# A minibinder against diphthamide biosynthesis protein 4

The surface covered by the binder lay in the C-terminal part of the target, where helix, strand and loop residues formed a patch of aromatic and leucine side chains mixed with acidic ones. The target was diphthamide biosynthesis protein 4 from Harpellales, possibly just one domain of it.

Target sequence: MQNGQIDHYKTLGVDRLATFEEIKNRYRQLVLQLHPDKSQNLDTSAYEQVSNAWKVLKDANSRLRYDNEILNKGVKEDGIINENVDLEEMEFNQDTLDYTYGCRCSGNYIINEEDLERGVDIVGCDMCSLKIRVLYELNE

Starting binder, 70 residues: DPVIEETFRILEQMSPRELRRALAFLRRMLKAMPKARPSMSAAARRMERIFVAAYKETIRLLFRRPRNNQ

This is the structural model for those sequences.
């Protein structure tokens, strides 16, 4: 097992945009291959990693939070979060189809539909170093 | 107006991606319209507003405020 950073999607061998059914099918396949009774692999850490990946990705909300954690690790160097903002409190821009929120510096925080589908919730101001957390969850 | 209401209900069943693509097409058509046709432009702009409203509502229904789940 290679262990420097755990990526549940890589653990299951699926794309980050994989459907629930693809994730489920891959999990079932891997569990059968890695089960101690049926596998020549004596290292149980692979089996544990597959089980942990399933635990996170089987539920839409836990998956969204996980995707969010991965994205936030990518921007954490400047992670001063000024406030939490409900998505419904943000202003909708009819021309760009973006959600915006005014920063006290006169700049803007901007989030779009693609960001929401990716689980983005930390958004930086376009003019200063402040950030907000946009509050939402995927509704099933 | 029952036609507008039925149109909105249909649009709300589309994905945000589908709605965004349809709206982009409608906007290209609006940009190509002759400037001297204000009644057609007004009707087309009303349709654009319906599409935008449906897009916003679809996003709201898909991505809402976190709450306690049981």
């Amino acid at each position: 097992m290679q262990n420097g950073q755990i990526d549940h999607y890589k653990t299951l061998g699926v794309d980050r945009l994989a459907t629930f059914e693809e994730i489920k099918n891959r999990y079932r396949q891997l569990v059968l291959q890695l089960h101690p009774d049926k596998s020549q692999n004596l290292d149980t850490s692979a089996y544990e990693q597959v089980s942990n990946a399933w635990k996170v990705l089987k539920d839409a909300n836990s998956r969204l939070r996980y995707d969010n954690e991965i994205l936030n690790k990518g921007v954490k160097e400047d992670g001063i979060i000024n406030e939490n903002v409900d998505l419904e409190e943000m202003e909708f821009n009819q021309d760009t189809l973006d959600y915006t929120y005014g920063c006290r510096c006169s700049g803007n925080y901007i989030i779009n539909e693609e960001d929401l589908e990716r689980g983005v919730d930390i958004v930086g101001c376009d003019m200063c170093s402040l950030k907000i957390r946009v509050l939402y969850e995927l509704n099933e | 107006d029952p036609v507008i209401e039925e149109t909105f209900r249909i649009l709300e069943q589309m994905s945000p991606r589908e709605l965004r693509r349809a709206l982009a097409f409608l906007r290209r058509m609006l940009k190509a319209m002759p400037k001297a046709r204000p009644s057609m432009s007004a009707a087309a702009r009303r349709m654009e507003r319906i599409f935008v409203a449906a897009y916003k509502e679809t996003i709201r229904l898909l991505f809402r405020r976190p709450r306690n789940n049981q």

All structures and outcomes described here were computed, and none was measured in an experiment.

At the start, the binder's second and third helices lay over target Phe92, Leu97, Tyr99 and Glu113, and the loop after them ran alongside target Leu135 to Asn139. In each round, a script made one or more replacements in the best design so far, called the parent, and the variant was compared with it.

## Round 1: p.Leu61Glu

Binder Leu61, late in helix 3, hydrogen-bonded to target Asn139 through its backbone. With glutamate there, predicted binding was unchanged, and the parent was kept. The bond survived, as one made by the main chain often will. New contacts from binder Arg60 to target Glu88 and binder Pro66 to target Glu137 brought no evident benefit.

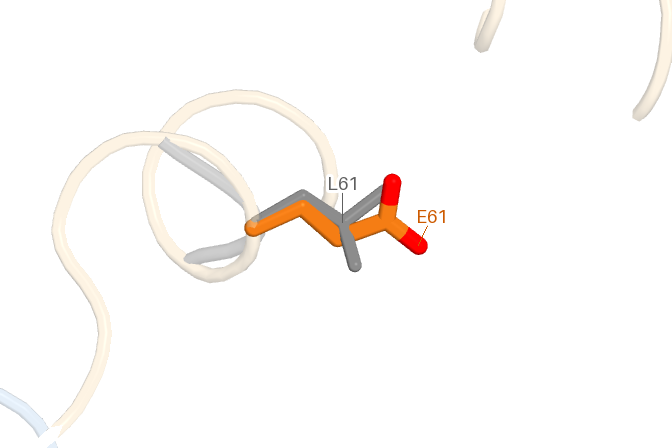
The p.Leu61Glu site, with the old side chain in gray and the new in orange; target residues, blue in these close-ups, are too distant to appear here. The close-ups each come from a single predicted structure, whose polar contacts are dashed; a bond that most other predictions lack is treated as absent in the text.

## Round 2: p.Arg65Asn

In the binder's C-terminal loop, Arg65 lay against target Asp86 and formed a salt bridge with it. The asparagine variant scored level with the parent and was set aside. Asn65 still touched Asp86, now through a hydrogen bond, so a neutral polar partner seemed sufficient for this carboxylate.

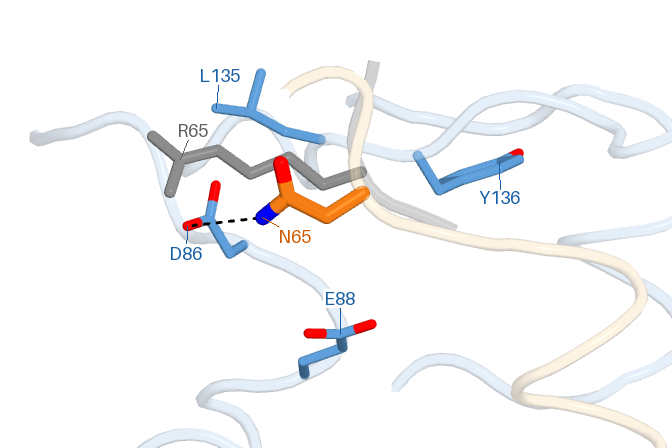
The p.Arg65Asn replacement with target Asp86, Glu88, Leu135 and Tyr136.

## Round 3: p.Arg17Trp and p.Arg20Met

Both arginines belonged to binder helix 2. Arg17 paired with target Glu117, while Arg20 paired with target Glu113 and leaned on Leu97. The variant underperformed badly in silico and was dropped. It could not be placed on the target with confidence. Removing positive charges opposite an acidic helix was a plausible cause, as was the bulk of tryptophan, but the two replacements could not be judged separately.

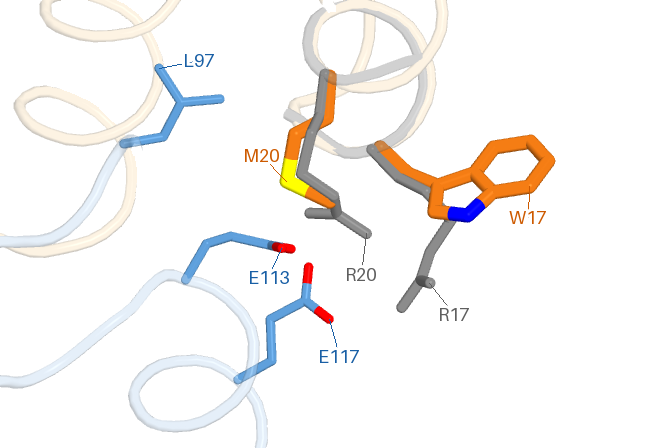
The p.Arg17Trp and p.Arg20Met variant laid onto the parent's pose, with target Leu97, Glu113 and Glu117.

## Round 4: p.Pro34Tyr and p.Phe63Thr

Binder Pro34, in helix 2, had no lasting contact with the target. Phe63, at the start of the binder's terminal loop, nestled among target Leu116, Glu117, Tyr136 and Leu138. Predicted binding improved, and this variant became the parent.

The binder shifted on the target. Tyr34 reached target Asp95, while Thr63 touched Leu87 and Tyr136 and made a main-chain hydrogen bond with Glu137. Binder Pro16, Arg20 and Leu23 found new partners in target Glu140, Asn139 and Glu113, respectively. The salt bridge from binder Arg17 to Glu117 disappeared, so it was apparently dispensable in this pose. Tyrosine may have extended the interface, but this round could not assign the gain to either replacement.

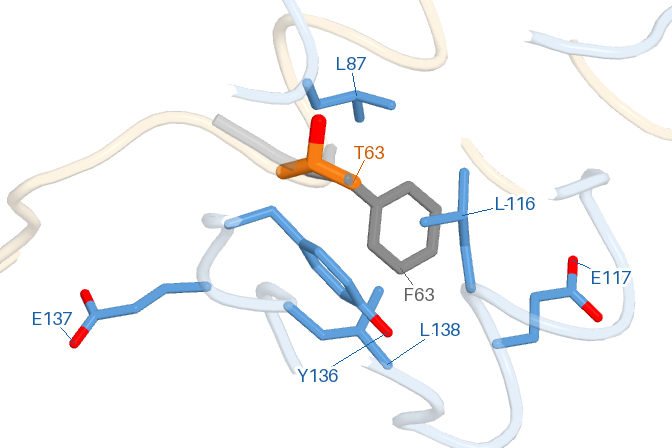
The p.Phe63Thr replacement with target Leu87, Leu116, Glu117 and Tyr136 to Leu138.

## Round 5: p.Arg67Gly

Arg67 sat farther along the binder's loop, without a settled partner on the target. The glycine variant outperformed the parent in silico and took its place. Gly67 had no steady contact either, but neighboring Pro66 now rested against target Glu137. Glycine may have let the loop settle more easily. Still, that same contact had appeared in rounds 1 and 2 without benefit, so the contacts did not really explain the gain.

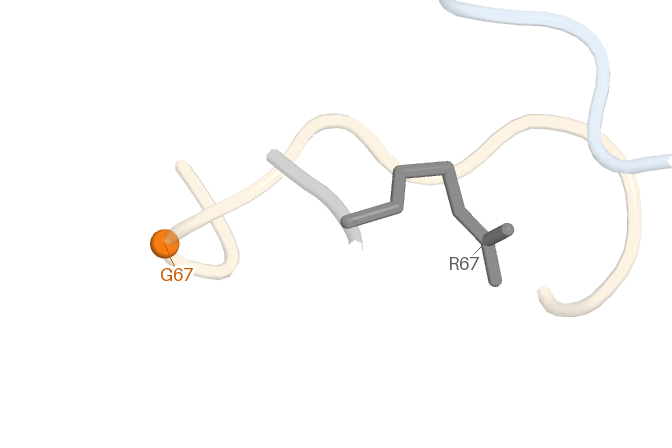
The p.Arg67Gly site, with the old binder laid onto the new pose and no target residue near enough to draw.

## Round 6: p.Thr63Phe

This replacement restored the original residue at binder position 63, where threonine had been touching target Leu87 and Tyr136 and bonding to the Glu137 backbone. The result was expected to be a stronger binder and became the parent, carrying Tyr34 and Gly67 forward.

The ring again sat among target Leu116, Glu117, Tyr136 and Leu138. Binder Ile59 picked up target Leu116, Arg65 paired with Glu88, and Pro66 reached Leu135, although Arg20 lost its bond to Asn139. A large nonpolar ring probably filled this site better than threonine did. In hindsight, this pointed to Tyr34 as the useful part of round 4, though that replacement was never tried alone.

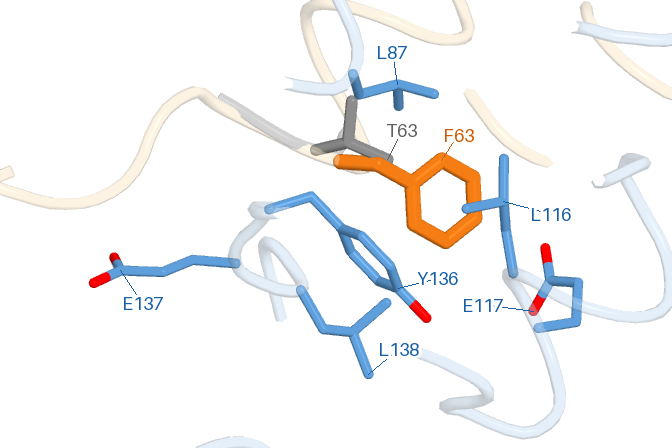
The p.Thr63Phe replacement with target Leu87, Leu116, Glu117 and Tyr136 to Leu138.

## Round 7: p.Phe63His and p.Arg64Gly

Binder Phe63 occupied the site just described. Next to it, Arg64 shared a main-chain hydrogen bond with target Glu137 and lay against Asn139. Predicted binding fell sharply, and the parent stayed.

In a shifted pose, His63 hydrogen-bonded to target Glu117 and Glu137 and still touched Leu116 and Tyr136, but no longer Leu138. Gly64 only grazed Glu88 and Glu137. Binder Tyr55 lost a hydrogen bond to target Glu113, and Ile59 left Leu116. Either the more polar ring or a looser backbone could have been responsible, and the new hydrogen bonds evidently did not compensate.

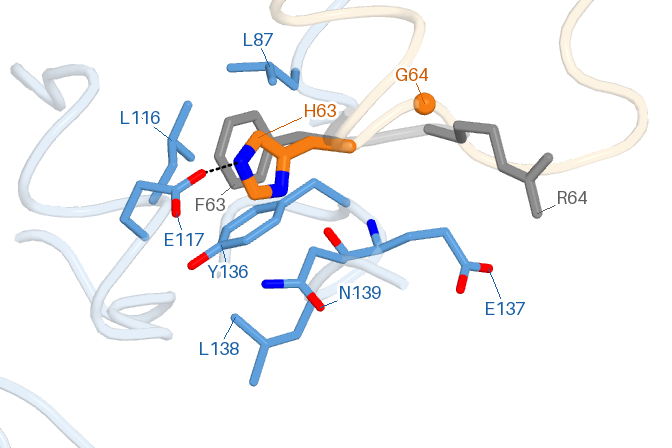
The p.Phe63His and p.Arg64Gly replacements with target Leu116, Glu117 and Tyr136 to Asn139.

## Round 8: p.Leu26Ser and p.Thr58Ser

Neither Leu26 in binder helix 2 nor Thr58 in helix 3 engaged the target consistently. The double variant scored about the same as the parent and was not retained. The serines also stayed out of the interface, which probably explained the lack of effect.

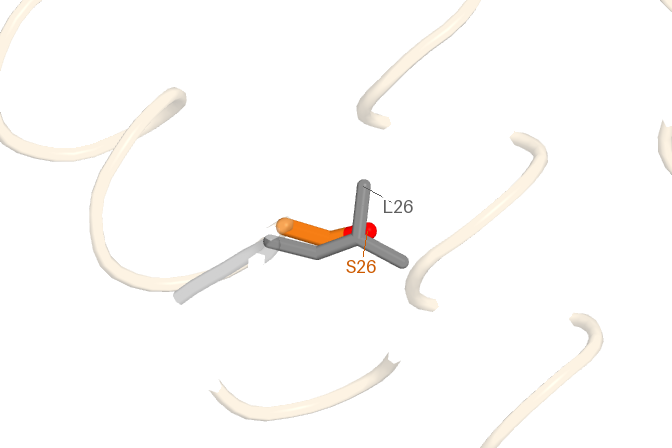
The p.Leu26Ser site, with no target residue within drawing range.

## Round 9: p.Lys35Arg

Binder Lys35, in helix 2, had no regular target partner. Arginine left predicted binding where it was, so the parent remained. The new side chain kept the positive charge and likewise found nothing to hold.

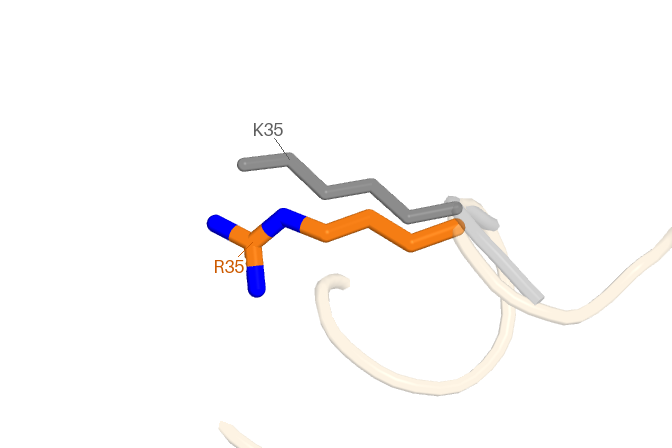
The p.Lys35Arg site, with no target residue close enough to show.

## Round 10: p.Arg46Glu

This replacement reversed the charge of Arg46, a residue of binder helix 3 outside the interface. The variant performed on a par with the parent in silico and was left behind. Glu46 made no persistent contact, and was presumably too far from the target's acidic residues to be repelled.

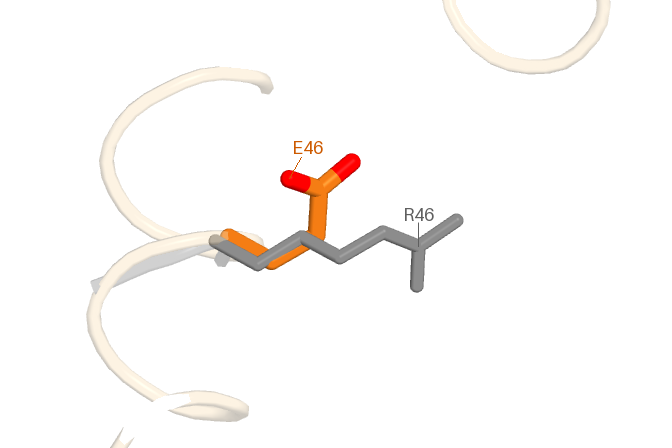
The p.Arg46Glu site, without any nearby target residue to draw.

## Round 11: p.Thr58Ser

Binder Thr58, which had no stable target contact, was now replaced on its own. Predicted binding was again unchanged, and so was the parent. Ser58 stayed uninvolved, while target Glu113 traded a packing contact with binder Arg27 for one with Ile59. Threonine's methyl group seemed to matter little.

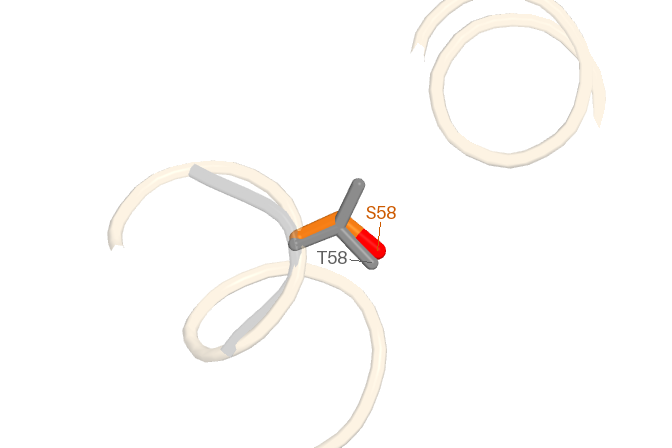
The p.Thr58Ser site, with no target residue near enough to appear.

## Round 12: p.Lys35Arg and p.Ala42Pro

Lys35 in binder helix 2 and Ala42 in helix 3 both lacked sustained contact with the target. The pair of replacements scored neither above nor below the parent and was not adopted. Neither new residue joined the interface. Proline often disrupts helices, but may have been tolerated because it lay early in this one.

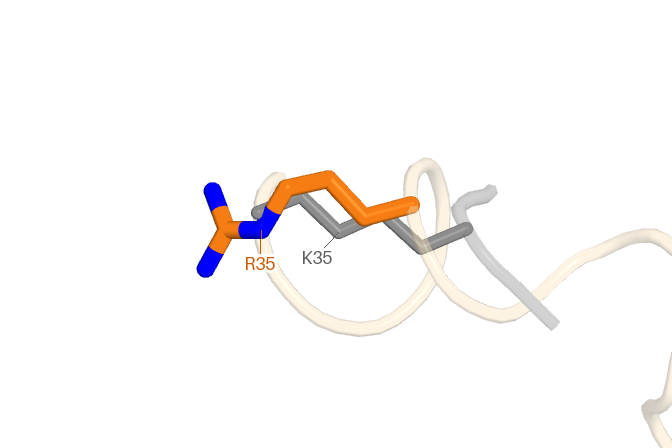
The p.Lys35Arg site in the double variant, with no target residue in range.

## Round 13: p.Lys56Met

Lys56, in binder helix 3, rested on target Phe92. The methionine variant was expected to bind about as well as the parent, which was kept. Met56 touched the same ring, suggesting that the contact relied on the side chain's carbons and not on its charge.

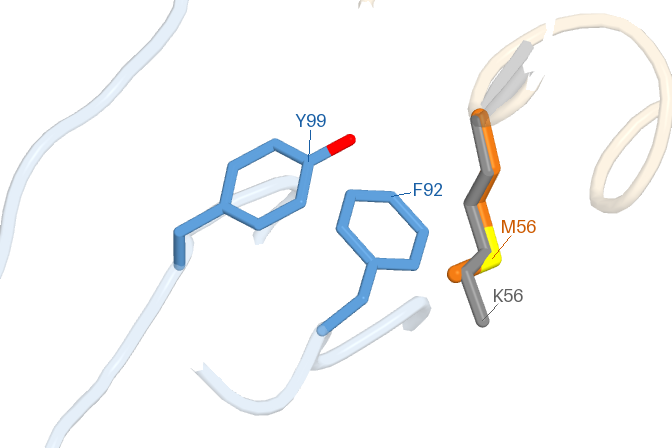
The p.Lys56Met replacement with target Phe92 and Tyr99.

## Round 14: p.Tyr55Phe

Tyr55, also in binder helix 3, lay against target Phe92 and hydrogen-bonded to Glu113. Without its hydroxyl, the design scored below the parent and was discarded. Phe55 kept the Phe92 contact and added Leu97, but the hydrogen bond was gone. Glu113 also exchanged packing with binder Arg27 for Ile59, as it had harmlessly in round 11, which left the missing bond as the likelier cause.

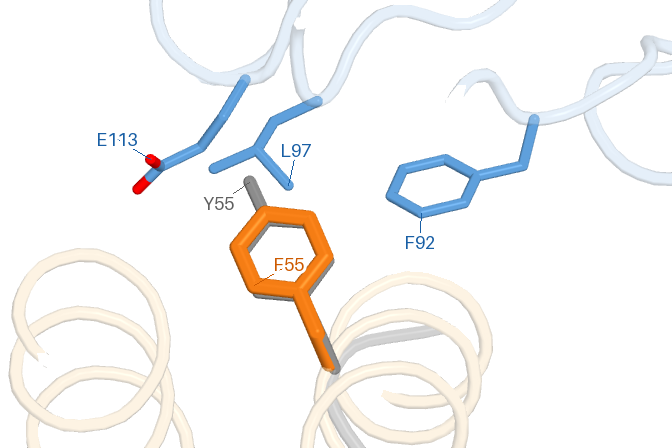
The p.Tyr55Phe replacement with target Phe92, Leu97 and Glu113.

## Round 15: p.Ile59Arg

One helical turn farther on, binder Ile59 fitted against target Tyr99 and Leu116. With arginine there, the design was expected to be a far weaker binder and was rejected. No reliable binding arrangement emerged. A long, charged side chain probably could not be accommodated on this hydrophobic spot, even with acidic residues nearby.

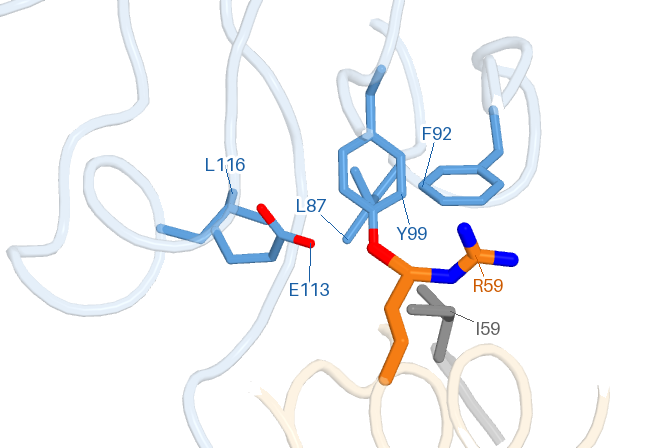
The p.Ile59Arg replacement with target Leu87, Phe92, Tyr99, Glu113 and Leu116.

## Round 16: p.Lys56Glu

Binder Lys56, lying on target Phe92, was this time given the opposite charge. No real change in predicted binding followed, and the parent stood. Glu56 preserved the contact. Positive, neutral and negative side chains had all served, presumably because each offered methylene groups to the ring.

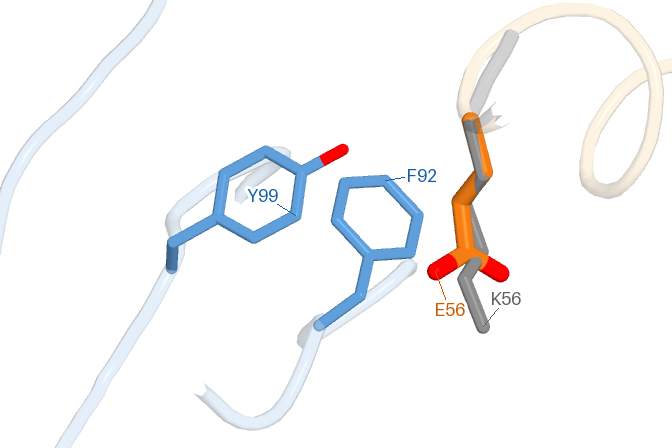
The p.Lys56Glu replacement with target Phe92 and Tyr99.

## Round 17: p.Phe63Asp

Aspartate took the place of the binder ring held among target Leu116, Glu117, Tyr136 and Leu138. The variant scored far below the parent and was not carried forward. Its position on the target was too uncertain to read contacts from. The replacement probably both emptied a largely nonpolar site and set a negative charge beside Glu117.

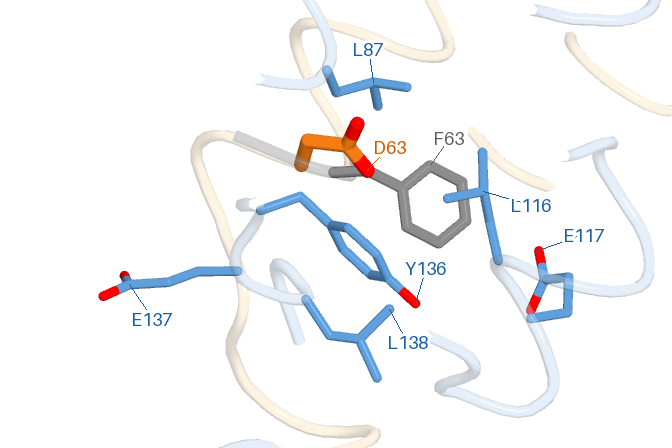
The p.Phe63Asp variant laid onto the parent's pose, with target Leu116, Glu117, Tyr136 and Leu138.

## Round 18: p.Arg60Met and p.Phe63Val

Arg60, in binder helix 3, touched target Glu88, while Phe63 filled its usual site between the target's helix and terminal loop. Predicted binding was greatly reduced, and the parent was retained.

Met60 spread across target Leu87, Glu88 and Tyr99. Val63 kept only Tyr136 of the ring's partners and made a backbone hydrogen bond to Asn139. Binder Arg20 lost its salt bridge to target Glu117, and Ile59 lost Leu116. Valine may have been too small, as threonine had seemed in round 6, but the methionine could have contributed.

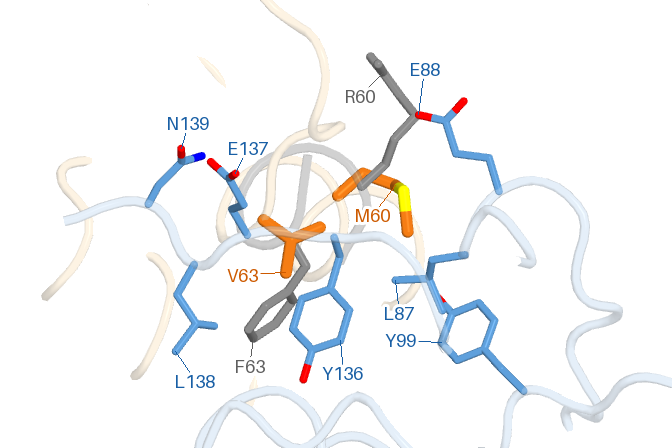
The p.Arg60Met and p.Phe63Val replacements with target Leu87, Glu88, Tyr99 and Tyr136 to Asn139.

## The final design

The best design was the parent established in round 6. It differed from the start only by p.Pro34Tyr and p.Arg67Gly, yet its predicted binding was much improved, and its interface was modelled with confidence.

Final sequence: DPVIEETFRILEQMSPRELRRALAFLRRMLKAMYKARPSMSAAARRMERIFVAAYKETIRLLFRRPGNNQ

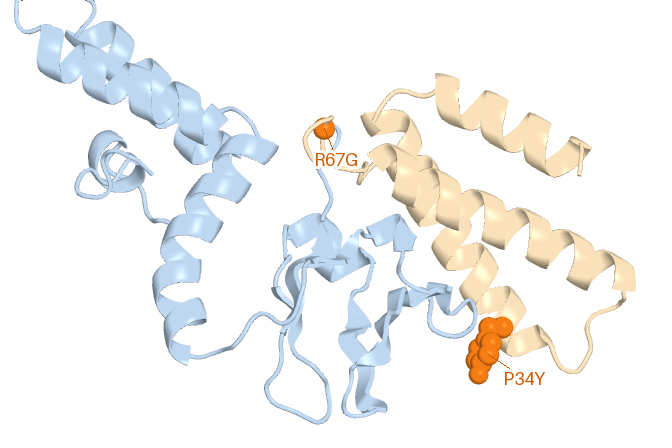
The final complex, with the target in pale blue, the binder in pale orange and the side chains that differ from the start as orange spheres.

## What this target wants from a binder

The predictions favored a nonpolar center built from binder positions 59 and 63: isoleucine against target Tyr99 and Leu116, and phenylalanine among Leu116, Glu117, Tyr136 and Leu138. Beside them, position 55 was better as tyrosine, which could both touch Phe92 and hydrogen-bond to Glu113.

Around this center, the final model paired binder Arg20, Arg27, Arg37 and Arg65 with the target's carboxylates, although asparagine had sufficed at 65 in the starting design. Binder residues 61, 62, 64 and 67 held target Glu137 and Asn139 through backbone hydrogen bonds. Glycine was favored over arginine at 67, and tyrosine at 34, against target Asp95, was probably helpful. Positions 26, 35, 42, 46, 56, 58 and 61 tolerated the replacements tried.

The predictions argued against arginine at 59, aspartate or threonine at 63, and removing the hydroxyl at 55. Histidine or valine at 63, glycine at 64, methionine at 60 and hydrophobic residues at 17 and 20 also warranted caution, though each was seen only alongside another replacement.